Scientist: Which surface of the target, a PPC domain-containing protein from Bdellovibrionota, does this 86-residue minibinder cover?

The target sequence is: MMQVQKGEKGWSVRLDIDEPLFGSLEKIAFENNWKSGFIWGLGALKNCELGFYHLHQKTYDRKMFKDEAELLALTGNLAMLEGKPFFHLHAVLGGSDFKCFGGHLFMADVAVTCELFFSEQNIPASRVDNPIIGLKHLDFCGIK

The starting binder is: VGREELEKIKRDVKEIRKNPRKFANSEELKKKAKKDLEILFEALEAGKIDLVDYFDLRRALYYASGGNSEKYAKIYEERLEKIKSR

Folding the sequences together gives this model.
């Protein structure tokens, strides 16, 4: 069962084996009213769907990696997407052959444990359309 | 009932991902996303799934449907706050 603890400098999170990464983070954000901030951590993940964005085509290549892998680095942010918290995460993973791979993280489950830190921002942040790149980018123009 | 409905939603997500061109820019895809989100929220509201499962599957529907499901998720926001207090 996950554990969440507020400290003086931010929040510590432990996710446990088989917990869905994004569903768990969105629940935590919902229950604790997280609106914006930065997240990072490490652990082990499985059932990872990773993406690589092709700017010219404005599309992702997506690939499922079912086997467990070391989560060497998870970095990302939280901002509001159409009034709801949305996590934008990238991951670097290590396979059992000690090779690294990574990308934009669409989905994952916790394989062993996942240890995360969240630092709330004091400024509003949202995700808004940028038609030049074909993605919703961060915007700081005053949505709370 | 909730278990069978959840497995149906999981199959819909999987089917869309297998054949993205078949469902791209289609009313069928929009109708599936709207229907699946409705089923998902009703399952949450009835206590058949928890918040973790609700949020995880909602995010999966968002990516599988090219963002169509997020528009409909906004409809349930006020009712979702009532579940938070339980």
């Amino acid at each position: 069962m996950m554990q969440v603890q507020k400290g003086e400098k931010g929040w510590s999170v432990r996710l446990d084996i088989d917990e869905p990464l994004f569903g768990s983070l969105e629940k935590i954000a919902f229950e604790n009213n997280w609106k914006s901030g930065f997240i990072w951590g490490l652990g082990a993940l499985k059932n990872c769907e990773l993406g690589f964005y092709h700017l010219h085509q404005k599309t992702y290549d997506r690939k499922m990696f079912k086997d467990e892998a070391e989560l060497l680095a998870l970095t990302g942010n939280l901002a509001m997407l159409e009034g709801k918290p949305f996590f934008h995460l990238h991951a670097v993973l290590g396979g059992s052959d000690f090779k690294c791979f990574g990308g934009h993280l669409f989905m994952a489950d916790v394989a062993v444990t996942c240890e995360l830190f969240f630092s709330e921002q004091n400024i509003p942040a949202s995700r808004v359309d940028n038609p030049i790149i074909g993605l919703k980018h961060l915007d700081f123009c005053g949505i709370k | 009932v909730g278990r069978e409905e959840l497995e149906k939603i999981k199959r819909d997500v999987k089917e869309i991902r297998k054949n993205p061109r078949k469902f791209a820019n289609s009313e069928e895809l929009k109708k599936k996303a709207k229907k699946d989100l409705e089923i998902l929220f009703e399952a949450l509201e009835a206590g058949k799934i928890d918040l973790v499962d609700y949020f995880d599957l909602r995010r999966a529907l968002y990516y599988a449907s090219g963002g169509n499901s997020e528009k409909y998720a906004k409809i349930y926001e006020e009712r979702l706050e009532k579940i938070k207090s339980r």

Colleague: It covers a target helix carrying G23, E26, K27 and F30, along with neighboring strands that present L81, F86 and F106. The binder's third helix supplies most of the contacts. Every structure and binding outcome here comes from computation, with nothing measured.

Scientist: The first trial is V52N. In the binder's third helix, V52 rests against target P20, G23, S24 and K27. What happens?

Colleague: The design is predicted to bind far more weakly, and no reliable pose emerges. Asparagine is close to valine in size, but its amide probably lacks hydrogen-bond partners in this snug spot.

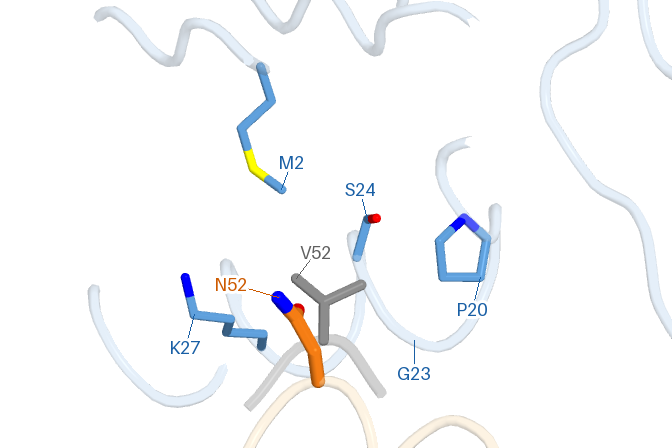
V52N beside target M2, P20, G23, S24 and K27, with the old side chain gray, the new one orange and target residues blue, as in all close-ups. Only one of the repeated predictions is pictured each time, with dashes for its possible hydrogen bonds; the text goes by what most predictions agree on, which may be fewer bonds.

Scientist: What about D56N/Y63W/Y76W? Binder D56 touches target P20 and G23 and hydrogen-bonds to the G23 backbone. Y63 lies against target F86 and F106, while Y76, in the fourth helix, has no lasting target contact.

Colleague: Together they are predicted to bind better, and this becomes the template, the design on which further substitutions are made. N56 and W63 keep their predecessors' contacts, W76 stays off the interface, and binder R59 now reaches target M107. A broader ring or the removal of a partly buried charge could help, but this trial cannot apportion the credit.

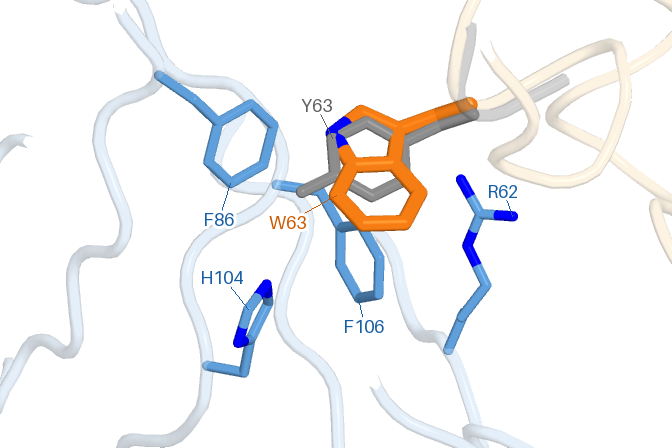
Y63W with target R62, F86, H104 and F106.

Scientist: Binder R58, in the third helix, forms a salt bridge with target E26. How does R58D fare?

Colleague: It underperforms in silico, so R58 stays. The aspartate pairs with target K84 instead, and binder R59 picks up E26, but binder N56 loses its hydrogen bond to target G23. Putting a negative charge near E26 probably unsettles the helix's seating.

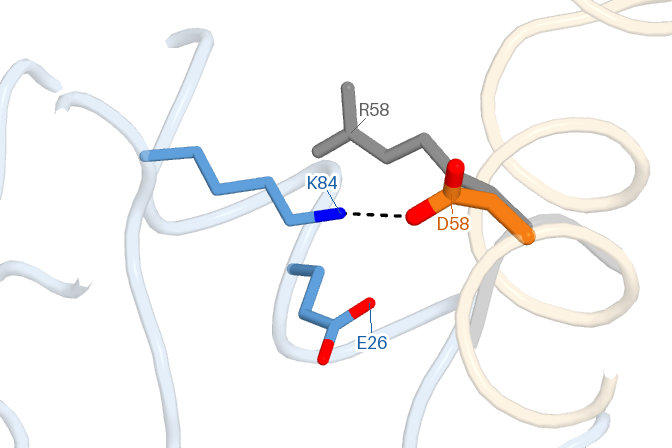
R58D with target E26 and K84.

Scientist: One turn along, binder Y62 leans on target L81 and F86. And with Y62V?

Colleague: Predicted binding is much worse. Valine makes no consistent target contact, and binder V52 and N56 both lose touch with target G23. The short side chain apparently cannot reach the hydrophobic patch that the ring covers.

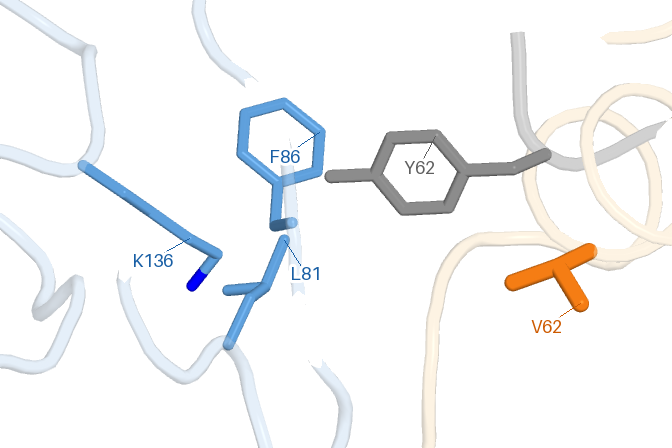
Y62V with target L81, F86 and K136.

Scientist: R21N changes a binder loop residue that has no stable contact with the target. Does it matter?

Colleague: This design is predicted to bind more tightly and takes over as the template. N21 hydrogen-bonds to target D61 and to the backbone of target R62, and also lies against R62. A short amide seems well suited to this strand, and dropping a positive charge near R62 may help too.

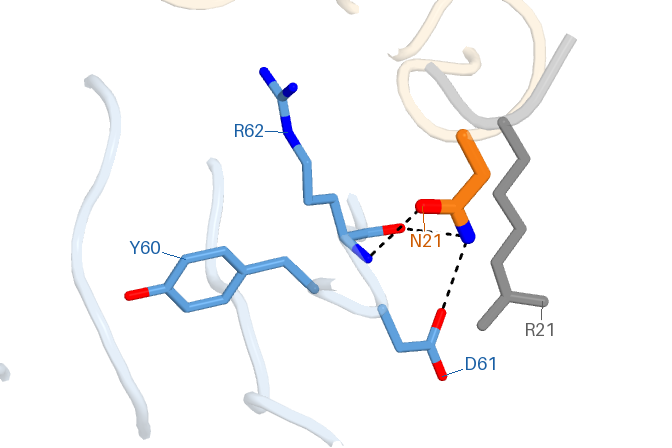
R21N with target Y60, D61 and R62, the old binder overlaid on the new pose.

Scientist: Next door, the binder's own P20 sits against target E49 and R62. What does P20V do?

Colleague: It is predicted to be harmful, and proline is kept. Valine touches the same two residues, so the contacts don't explain the result. Proline's rigidity may hold the loop in a useful shape.

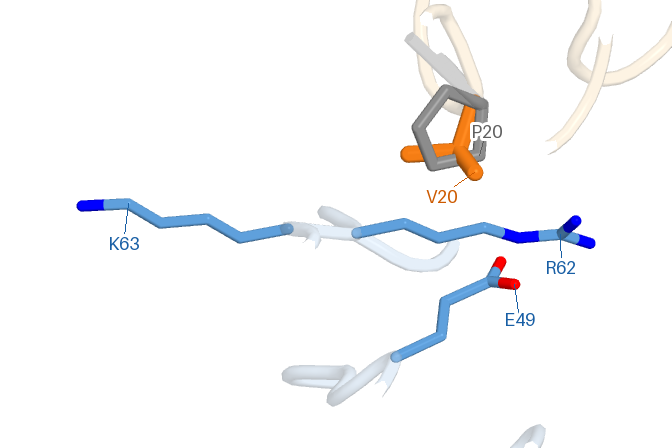
Binder P20V with target E49, R62 and K63.

Scientist: Consider R17F/F55M/W63F. In the binder's first helix, R17 forms a salt bridge with target E49, hydrogen-bonds to the N47 backbone and touches M64 and M107. Binder F55 spans target G23, E26, K27 and F30. W63 contacts target F86 and F106, with a backbone hydrogen bond to R62.

Colleague: The combination underperforms badly in silico. F17 retains the two methionines but neither polar link, M55 misses K27, and F63 lacks the bond to R62. Binder N21 also loses its bond to target D61. With so many losses, no single substitution can be blamed.

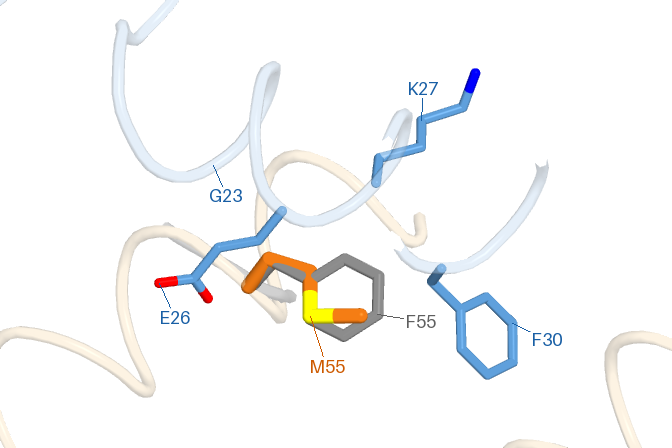
F55M with target G23, E26, K27 and F30.

Scientist: And R17V alone, at that same arginine linking target N47, E49, M64 and M107?

Colleague: A far weaker binder is predicted. Valine only grazes E49, and binder N21 loses both its hydrogen bonds to the target. Arginine's length and charged tip probably anchor this end of the binder and steady the neighboring loop.

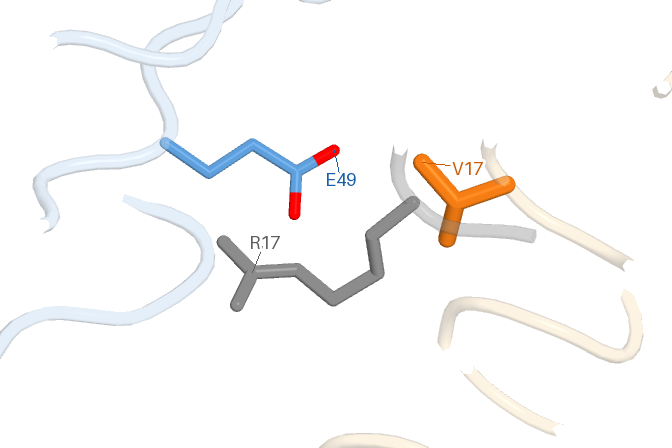
R17V with target E49, the old binder overlaid on the new pose.

Scientist: How about R17M/Y62K/E70G? Binder R17 has those same partners, and Y62 covers target L81 and F86. E70, in the fourth helix, forms a salt bridge with target K136 and touches the like-charged E82.

Colleague: This is predicted to bind much worse, with no trustworthy pose from which to read contacts. Methionine cannot form a salt bridge, lysine brings charge to a hydrophobic patch, and glycine can loosen a helix. Any of these might contribute.

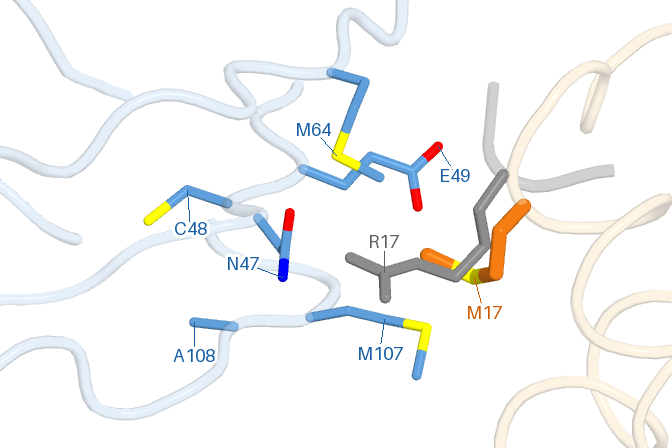
R17M with target N47, C48, E49, M64, M107 and A108.

Scientist: Take N21E/W63Y/N68D. Binder N21 bonds to target D61 and R62, W63 meets target R62, F86 and F106, and N68, in the fourth helix, has no regular partner on the target.

Colleague: The set is predicted to be very harmful. E21 merely brushes target Y60, Y63 keeps only the two phenylalanines, and D68 skims target E82. Binder R17 also loses target N47, E49 and M64. New negative charges near D61 and E82 could be responsible, though the ring change is mixed in.

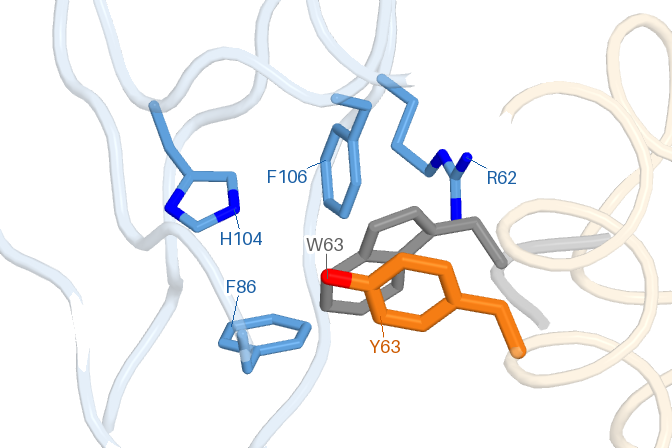
W63Y, from the triple substitution, with target R62, F86, H104 and F106.

Scientist: Binder A60, in the third helix, touches target M107. What comes of A60W?

Colleague: The design is predicted to bind more weakly, so alanine remains. Tryptophan still meets M107, and binder Y62 gains hydrogen bonds to target E82 and K84, but binder R17 loses target N47 and M64. The bulky ring seems to shift the binder, gaining at one edge while losing at the other.

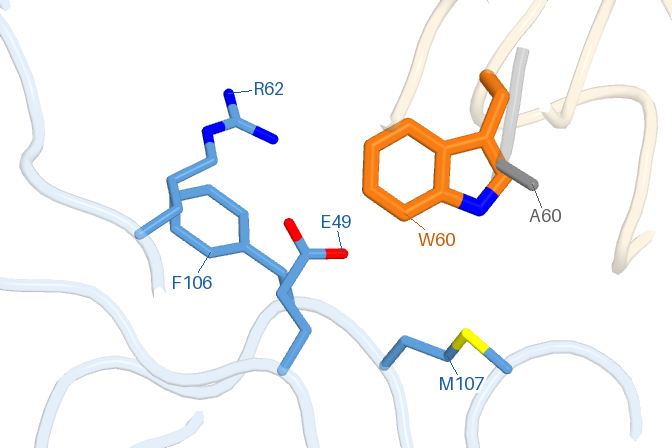
A60W with target E49, R62, F106 and M107.

Scientist: In the binder's fourth helix, E77 lies against target K84. What is the outcome of E77Q?

Colleague: It outperforms the template in silico and replaces it. Glutamine keeps that contact, binder W63 adds target H104, and binder E70 gains target L81 and a backbone hydrogen bond with K84. Removing an acid beside a lysine is not an obvious gain, but the neutral side chain may let the helix settle more favorably.

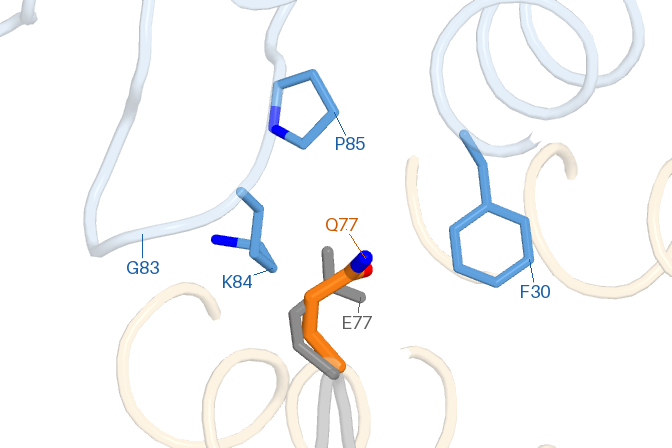
E77Q with target F30, G83, K84 and P85.

Scientist: Binder W63 now touches target F86, H104 and F106 and has its backbone bond with R62. What about W63Y by itself?

Colleague: It is predicted to bind worse. Tyrosine holds the phenylalanines but loses H104 and R62, and binder E70 gives up its new contacts. This isolates position 63, suggesting that tryptophan's larger ring system fills the site better.

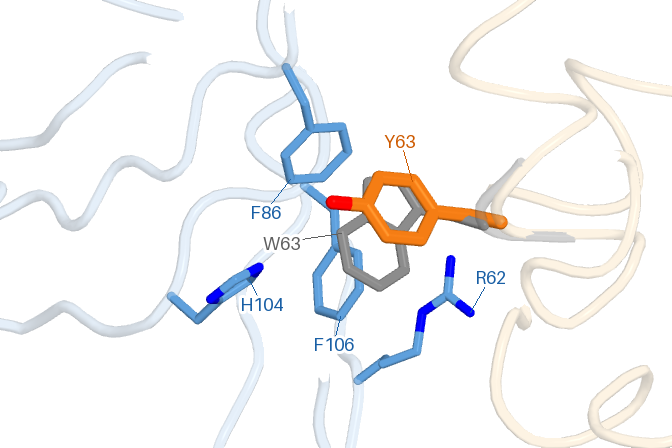
W63Y, made alone, with target R62, F86, H104 and F106.

Scientist: Binder E70 touches target L81 and E82 and shares a backbone hydrogen bond with target K84. How does E70L compare?

Colleague: It is predicted to be harmless, with no clear gain, so the template keeps E70. Leucine contacts only L81. Binder K71 gains a backbone bond with target E82, while binder A73 and Q77 lose target K84. The changes may cancel out, and the charge at 70 appears dispensable.

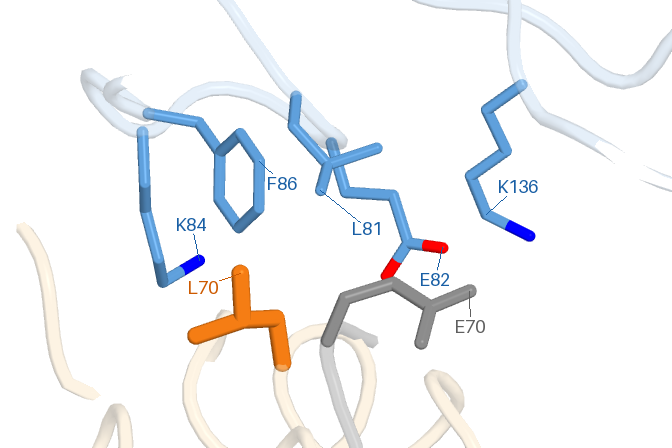
E70L with target L81, E82, K84, F86 and K136.

Scientist: What does A60L do, where the binder's alanine meets target M107?

Colleague: It is predicted to bind far more weakly. Leucine keeps M107, but binder R59 loses its bond to the target L105 backbone, and binder W63 loses target H104. Both larger residues tried here disturb other contacts, which suggests tight space. Size alone isn't the explanation, since tryptophan costs less, albeit on an earlier template.

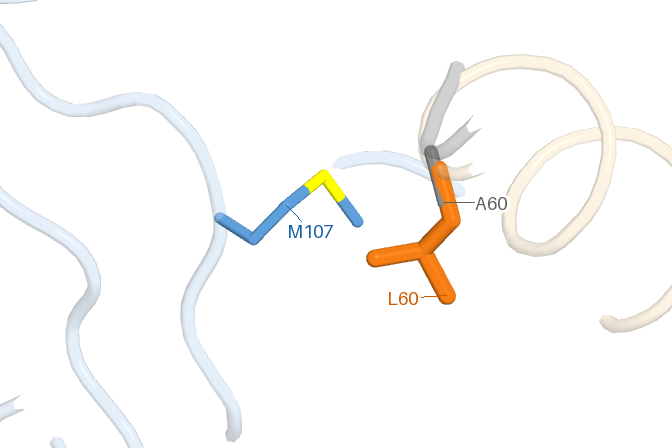
A60L with target M107.

Scientist: In the third helix, binder R59 touches target F22 and M107 and hydrogen-bonds to the backbones of F87, L105 and F106. What happens with R59Y?

Colleague: It underperforms by a wide margin in silico, and the modelled pose is too uncertain to interpret. Arginine's flexible chain ends in several hydrogen-bond donors, which a rigid tyrosine with one hydroxyl probably cannot replace.

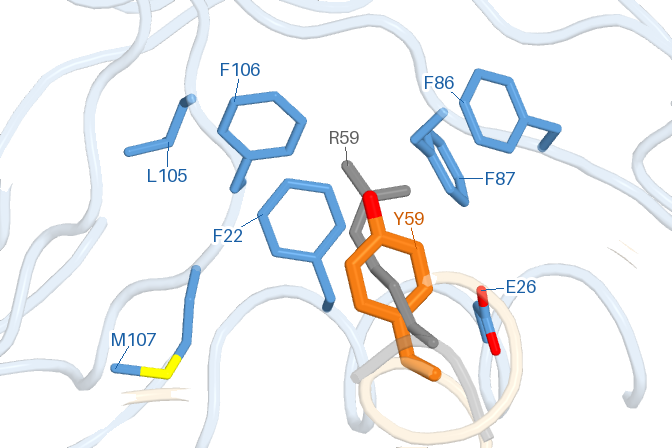
R59Y with target F22, E26, F86, F87, L105, F106 and M107.

Scientist: Which design comes out best overall?

Colleague: The one carrying R21N/D56N/Y63W/Y76W/E77Q. It is predicted to bind far better than the starting design, with a confidently modelled interface.

Its sequence is: VGREELEKIKRDVKEIRKNPNKFANSEELKKKAKKDLEILFEALEAGKIDLVDYFNLRRALYWASGGNSEKYAKIWQERLEKIKSR

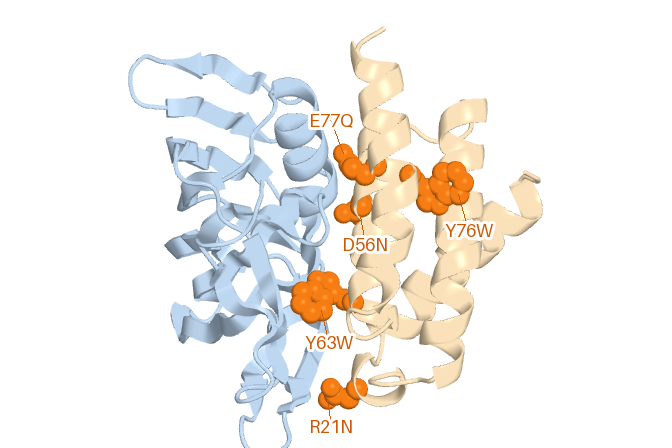
The whole final complex, with the target pale blue, the binder pale orange and side chains that differ from the start as orange spheres.

Scientist: So what does this target want from a binder?

Colleague: The predictions favor a third helix with a compact nonpolar residue at 52 against the target helix, arginine at 58 for target E26, and arginine at 59 for the target's backbone. They favor alanine at 60, tyrosine at 62 over target L81 and F86, and tryptophan at 63 over target F86, H104 and F106. Binder L51, F55, L80 and E81 cover target F30, though none is tested alone.

At one edge, the predictions favor binder R17 paired with target E49, followed by proline at 20 and asparagine at 21. At the other, they prefer glutamine to glutamate at binder 77 and accept leucine at 70. The changes to avoid are a polar residue at 52, an acid at 58, extra bulk at 60, smaller side chains at 62 or 63, and loss of the arginines at 17 and 59.